The target is an anti-anti-sigma factor from Lysobacter ruishenii.

Target sequence: MGDGREHMDQGAPAGCRVKVEIGVLADGARARLSGDLDISCVASAKAALLDAIECHPELEFDLSGIRRLDAAGMQLLILCKRMASQRRHGLRLVDHSPAVIEQFELFNLAAVFGDPMVVPARSNEG

Starting nanobody, numbered sequentially along its chain: DVQLQESGGGLVQAGGSLRLSCAASGSVSDFDSLGWWRQAPGKEREFVARIWIDGGTILADSVKGRFTISIDSAENTLALQMNRLKPEDTAVYYCFADGLLVYWGQGTQVTVSS

Backbone model:
Amino acid sequence: MGDGREHMDQGAPAGCRVKVEIGVLADGARARLSGDLDISCVASAKAALLDAIECHPELEFDLSGIRRLDAAGMQLLILCKRMASQRRHGLRLVDHSPAVIEQFELFNLAAVFGDPMVVPARSNEG
Amino acid sequence: DVQLQESGGGLVQAGGSLRLSCAASGSVSDFDSLGWWRQAPGKEREFVARIWIDGGTILADSVKGRFTISIDSAENTLALQMNRLKPEDTAVYYCFADGLLVYWGQGTQVTVSS
């Protein structure tokens, strides 16, 4: 059972395997997220994602490379959507990987049955 | 799962108007925003307009002053009023509904003749 010893021998950063890569395309900007967007990695990704939202009026987060998403990663994505909305910048989450879909389904179910972890967008009419 | 269906496309003379509608199977209030993209043959898709549920809007520079986007929550529809149409507005127009997932309609053709 060889294992994580090899990472330590290489001196590679421990624990966090998230990448955020920003590209500007003819029809807008895209942030490609890959790796683990989870409790161990959200802090590493947050600044880059919020900066991209600030800089781009229409932006996609490409989630196809996300291998793991937990509640902390979910909360970061919700924060990003909220920050973009406050700036009147568009942020679309696209190309959800299977791991992302599973977490979104769990999150949506929690919103239906319990204290809301997600407030439905624009819920008030008053 | 949310279904979106566009209607109101067609052929119109330059300078004319069309109103596109997008009917949603779920409540439009469940999304953060809704909007329109368009794609002309052989071109990249192009952002057209976005409306947030609280009423804020953004339009692409190419359509500002000519297009208006609105939501009718009672009818559960998104609308795009397109005035002073130009041949370069010719495209398939897709509505979208944007929350944690993005849903797209099937598209409606708008053709503006000279």

All structures and binding effects described here are predicted by computation, not measured in a laboratory.

The first step puts glycine in place of the binder's Ser29, threonine in place of Asp32 and tyrosine in place of Leu100. In CDR1, Ser29 has no steady contact, while Asp32 forms a salt bridge with the target's Lys81. Leu100, in CDR3, rests on the target's Met74 and Phe104 and hydrogen-bonds through the backbone to His96. Predicted binding is far weaker, and the starting design remains the baseline. No reliable pose emerges. Losing the charge pair or crowding the leucine's site could each be responsible.

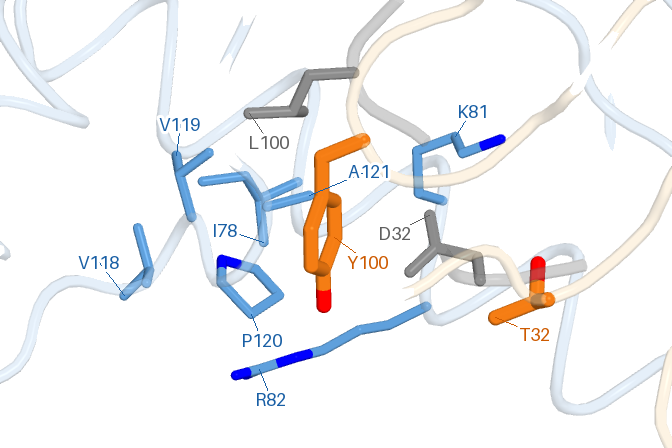
Tyrosine at 100 and threonine at 32 near the target's Ile78, Lys81 and Val118, with old side chains gray, new ones orange and target residues blue. Each close-up shows one of several predicted models, with close polar atoms joined by dashes; the discussion ignores those that don't recur across predictions.

Next come tyrosine in place of Phe31 in CDR1 and, in CDR2, methionine in place of Ile53 and tyrosine in place of Asp54. Only Asp54 has a steady partner, forming a salt bridge with the target's Arg88. The calculation strongly disfavors the set, which is dropped. The binder cannot be placed with confidence, perhaps because tyrosine offers the arginine no countercharge.

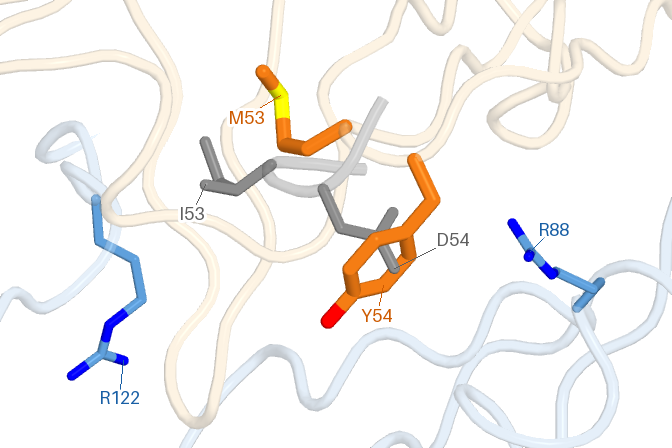
Tyrosine at 54 and methionine at 53, with the target's Arg88 and Arg122.

Step three tries isoleucine in place of Ser29, glutamate in place of Asp30 and valine in place of Leu101. The two CDR1 residues make no lasting contact, whereas Leu101 in CDR3 lies against the target's His96 and Phe104. This is a better predicted binder and becomes the baseline. In a shifted pose, Glu30 reaches the target's Val118, Val101 keeps only His96, and Ile29 has no steady partner. Glutamate's extra length may help, though no change is tested alone.

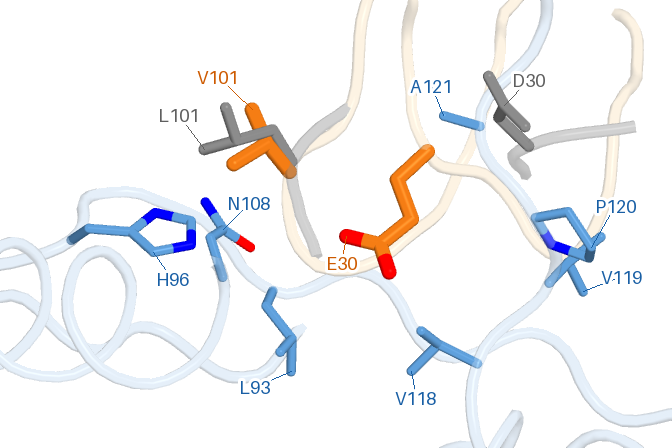
Glutamate at 30 and valine at 101 near the target's His96 and Val118, with the old binder laid onto the new pose.

Step four combines tyrosine in place of Asp32, methionine in place of Ile53 and tyrosine in place of Asp54. The aspartates pair with the target's Lys81 and Arg88 respectively, and Ile53 has no regular contact. The result is a large predicted loss, and the baseline stands. No dependable pose is found, plausibly because two salt bridges are removed at once.

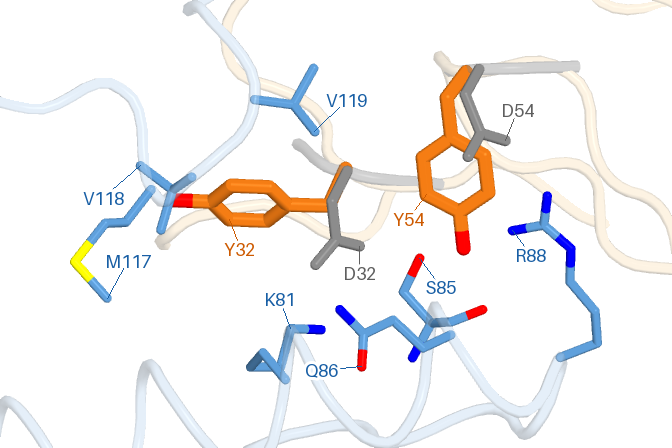
Tyrosines at 32 and 54 near the target's Lys81 and Arg88, with the variant laid onto the earlier pose.

Now consider alanine in place of Phe31, lysine in place of Gly56 and proline in place of Asp98. Phe31 has no steady partner, and Gly56 in CDR2 grazes the target's Arg88. Asp98 in CDR3 pairs with the target's Lys81 and lies against Arg92. The trio is predicted to be very harmful and is discarded. With no trustworthy pose, we can only infer causes: proline removes a charge and constrains the backbone, while lysine brings positive charge near an arginine.

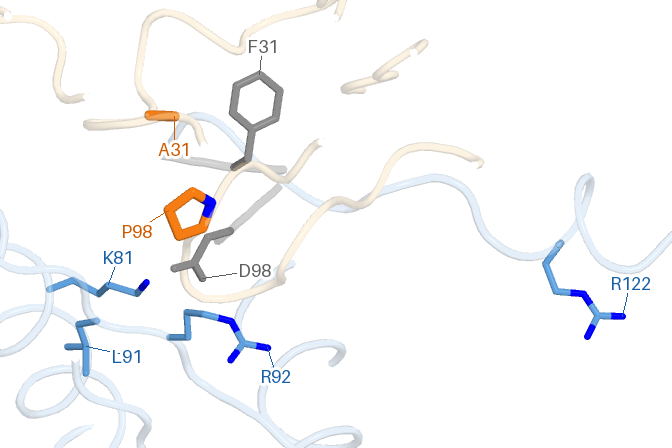
Proline at 98 and alanine at 31, with the target's Lys81, Arg92 and Arg122.

Step six is a single change, aspartate in place of Gly56, which only brushes the target's Arg88. Predicted binding is much weaker, so glycine stays. The model settles on no convincing pose. An acid might seem to suit an arginine neighbor, but the loop may need glycine's small size or backbone freedom.

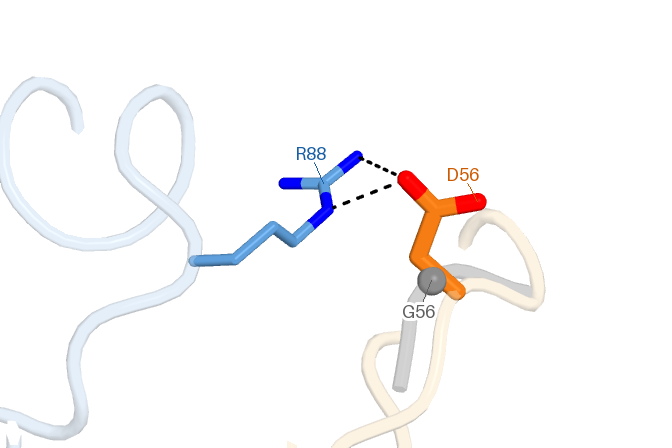
Aspartate at 56 beside the target's Arg88.

Step seven puts leucine in place of Arg50. This CDR2 arginine forms a salt bridge with the target's Glu58 and rests on Gly90, although it also sits near the like-charged Arg92. The variant is a far poorer predicted binder and is set aside. Its placement is uncertain, suggesting that the bridge is worth more than any relief from repulsion.

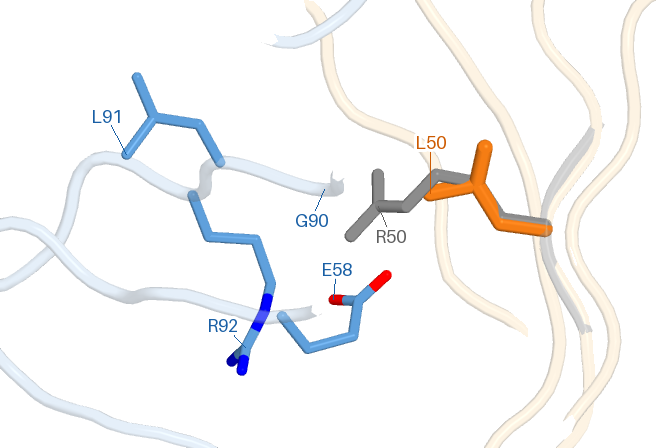
Leucine at 50 near the target's Glu58, Gly90 and Arg92, with the variant laid onto the earlier pose.

Then come tyrosine in place of Trp52 and glutamate in place of Asp98. Trp52, in CDR2, covers the target's Ser85, Arg88 and His89, while Asp98 contacts its Lys81 and Arg92. The pair is heavily disfavored by the calculation, leaving the baseline unchanged. No reliable pose results. Both changes preserve chemical class, so ring size or side-chain length may matter at one or both sites.

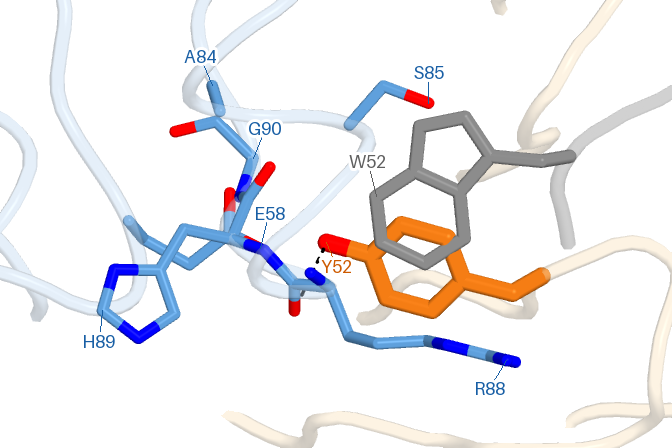
Tyrosine at 52 with the target's Ser85, Arg88 and His89.

Step nine tests arginine in place of Ile58, a CDR2 residue now in only slight contact with the target's Arg88. It brings a predicted gain and joins the baseline. The pose shifts, and the new arginine hydrogen-bonds to the backbone of the target's Pro57 and Arg88, lies along Pro57 and Glu58, and forms a salt bridge with Glu58. Its long, positively charged side chain probably reaches polar partners that isoleucine cannot use.

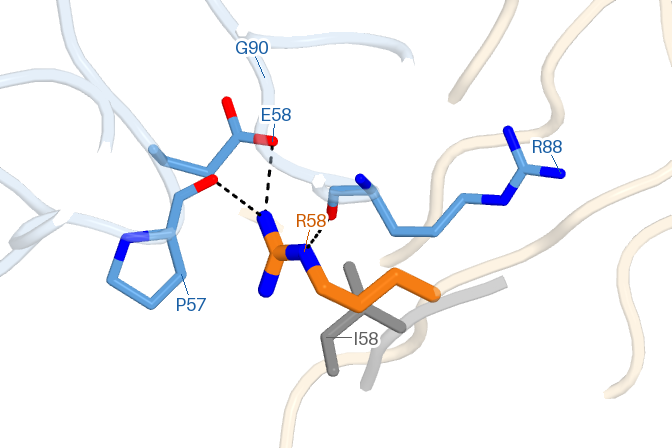
Arginine at 58 with the target's Pro57, Glu58 and Arg88.

Step ten introduces tryptophan in place of Phe31 and serine in place of Val102. In the current pose Phe31 lies on the target's Met117 and Val118, and Val102 in CDR3 skims Leu93. Predicted binding is stronger, and both changes are carried forward. The binder moves, leaving Trp31 without a steady partner. Ser102 and framework Trp104 now meet the target's Arg92, while framework Trp37 leaves it. The binder's Asp98 trades its salt bridge with Lys81 for one with Arg92. This rearrangement may explain the gain, but neither change can be credited alone.

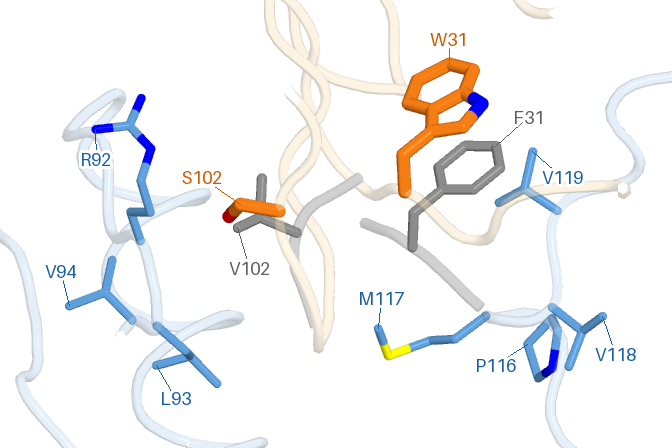
Tryptophan at 31 and serine at 102, with the target's Arg92, Leu93, Met117 and Val118.

The next step uses isoleucine in place of Glu30, tyrosine in place of Thr57 and aspartate in place of Leu100. Glu30 now rests on the target's Met117, and Thr57 in CDR2 grazes Arg88. Leu100 contacts the target's Phe104 and Phe107 and keeps its backbone bond to His96. This poorer predicted binder is not kept. The pose shifts: Ile30 has no steady contact, Tyr57 still only grazes, and Asp32 gains packing against the target's Lys81. Asp100 retains His96 and Phe104 but loses Phe107. A charged group likely suits this aromatic patch less well than leucine.

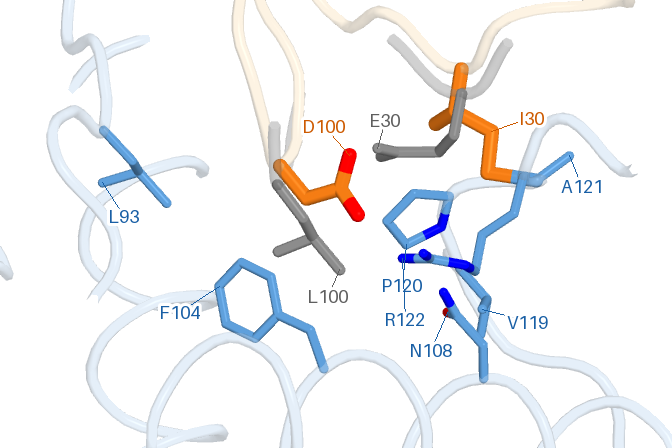
Aspartate at 100 and isoleucine at 30, with the target's Leu93, Phe104 and Val119.

Step twelve returns to aspartate in place of Gly56, which still lightly touches the target's Arg88 in the present baseline. The predicted loss is large, and glycine is retained. Asp56 does form a salt bridge with Arg88, but the pose shifts. Framework Arg45 loses its bridge to the target's Glu60, and Leu100 exchanges the target's Phe107 for Ile78. An attractive local contact can apparently cost more elsewhere.

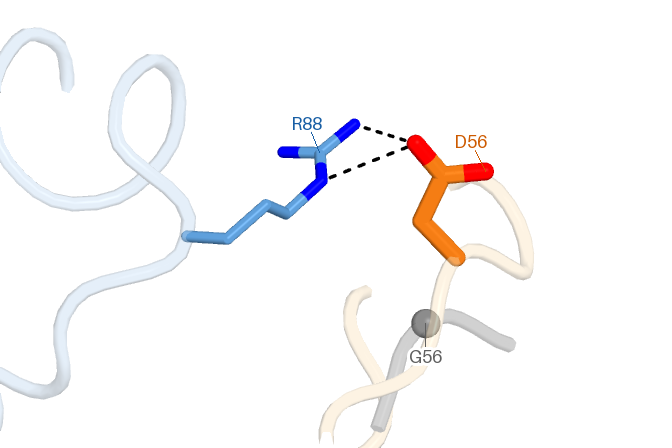
Aspartate at 56 and the target's Arg88.

Step thirteen pairs methionine in place of Ile29 with glutamine in place of Asp98. Ile29 skims the target's Ala121, and Asp98 holds Arg92 by packing and a salt bridge. The calculation strongly disfavors them, and neither is adopted. In an altered pose, Met29 makes a backbone-to-backbone hydrogen bond with the target's Met117, and Gln98 touches Arg92 without the bridge. Ser102 loses the target's Arg92, and Leu100 swaps Phe107 for Phe113. Losing the well-placed aspartate is a plausible cause.

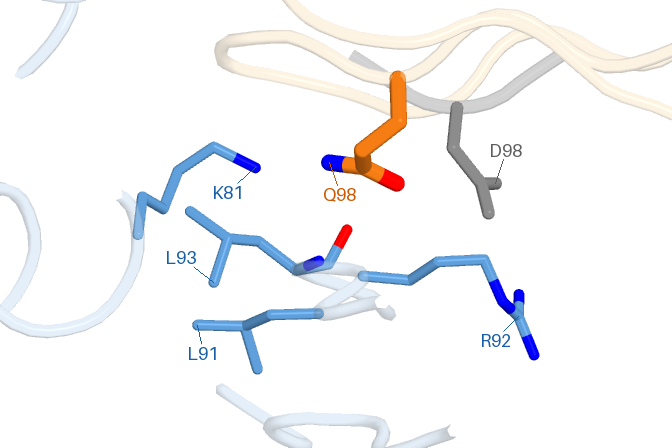
Glutamine at 98 with the target's Lys81 and Arg92.

Step fourteen places asparagine in place of Gly56 and threonine in place of Gly99. The former brushes the target's Arg88, and the latter, in CDR3, hydrogen-bonds through the backbone to Lys81. Predicted binding is far weaker, so both glycines stay. Asn56 leans on Arg88 and Thr99 keeps the hydrogen bond, but the binder shifts. Its Trp37 moves from the target's Asp27 to Arg92, which loses the Asp98 bridge and the Ser102 contact. Added bulk at either position may disturb the fit.

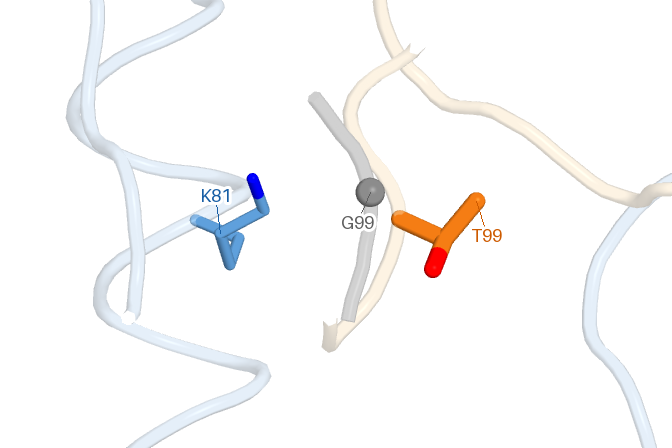
Threonine at 99 beside the target's Lys81.

Next are serine in place of Asp54 and tryptophan in place of Asp98, residues that form salt bridges with the target's Arg88 and Arg92 respectively. The changes are predicted to be very harmful and are dropped. No credible pose appears, probably because both arginines lose an acidic partner.

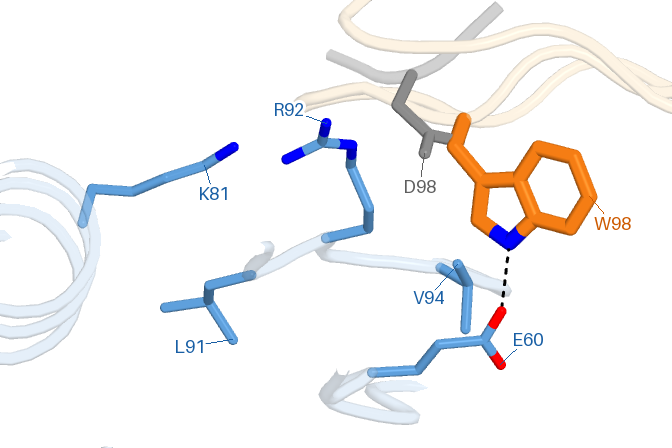
Tryptophan at 98 near the target's Glu60, Lys81 and Arg92.

Step sixteen tries glutamine in place of Trp52, whose ring spreads over the target's Ser85, Arg88 and His89. The variant is a much poorer predicted binder, and the baseline holds. It has no reliable placement. As the tyrosine variant also hinted, this site seems to need tryptophan's broad, flat surface.

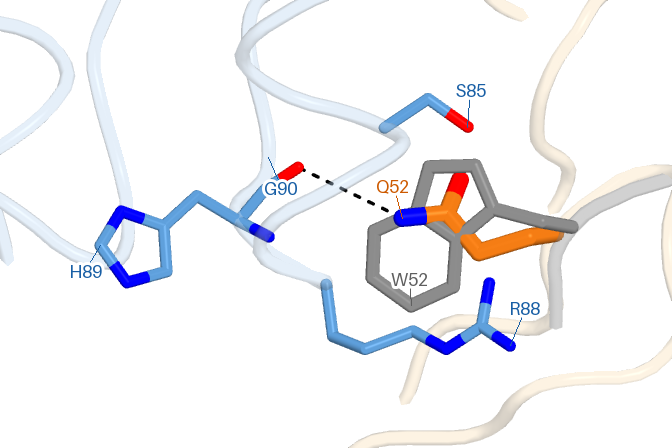
Glutamine at 52 with the target's Ser85, Arg88 and His89.

The best design is the baseline reached at step ten, carrying Ile29, Glu30, Trp31, Arg58, Val101 and Ser102. It is a far better predicted binder than the start, and its interface is modelled with confidence.

Final sequence: DVQLQESGGGLVQAGGSLRLSCAASGSVIEWDSLGWWRQAPGKEREFVARIWIDGGTRLADSVKGRFTISIDSAENTLALQMNRLKPEDTAVYYCFADGLVSYWGQGTQVTVSS

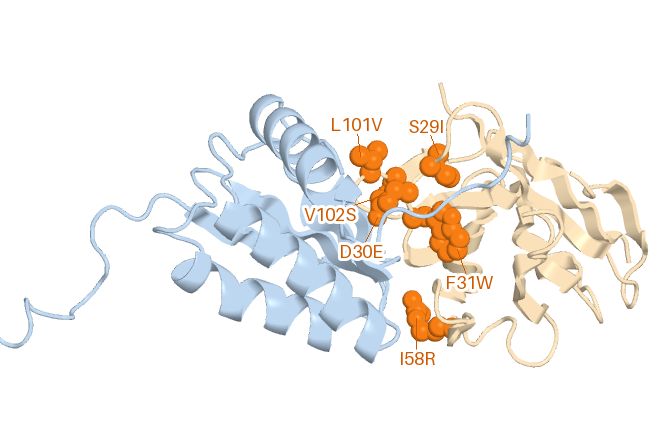
The final complex, with the target pale blue, the binder pale orange and side chains that differ from the start as orange spheres.

For this target, the predictions favor a binder with complementary charges. Aspartates at binder positions 32, 54 and 98 meet the target's Lys81, Arg88 and Arg92. Arginines at 50 and 58 share the target's Glu58, and the one at 45 pairs with Asp27 and Glu60. They also favor tryptophan at 52 over the target's Ser85, Arg88 and His89, leucine at 100 against its Phe104 and Phe107, and glycine at 56 and probably 99. The evidence is most direct for positions 50, 52, 56 and 58, each changed alone, while glutamate at 30 and serine at 102 have support only in combinations. The calculations argue against neutralizing the paired charges, shrinking Trp52, making position 100 charged or bulkier, or adding a side chain at 56, even one that offers a new salt bridge.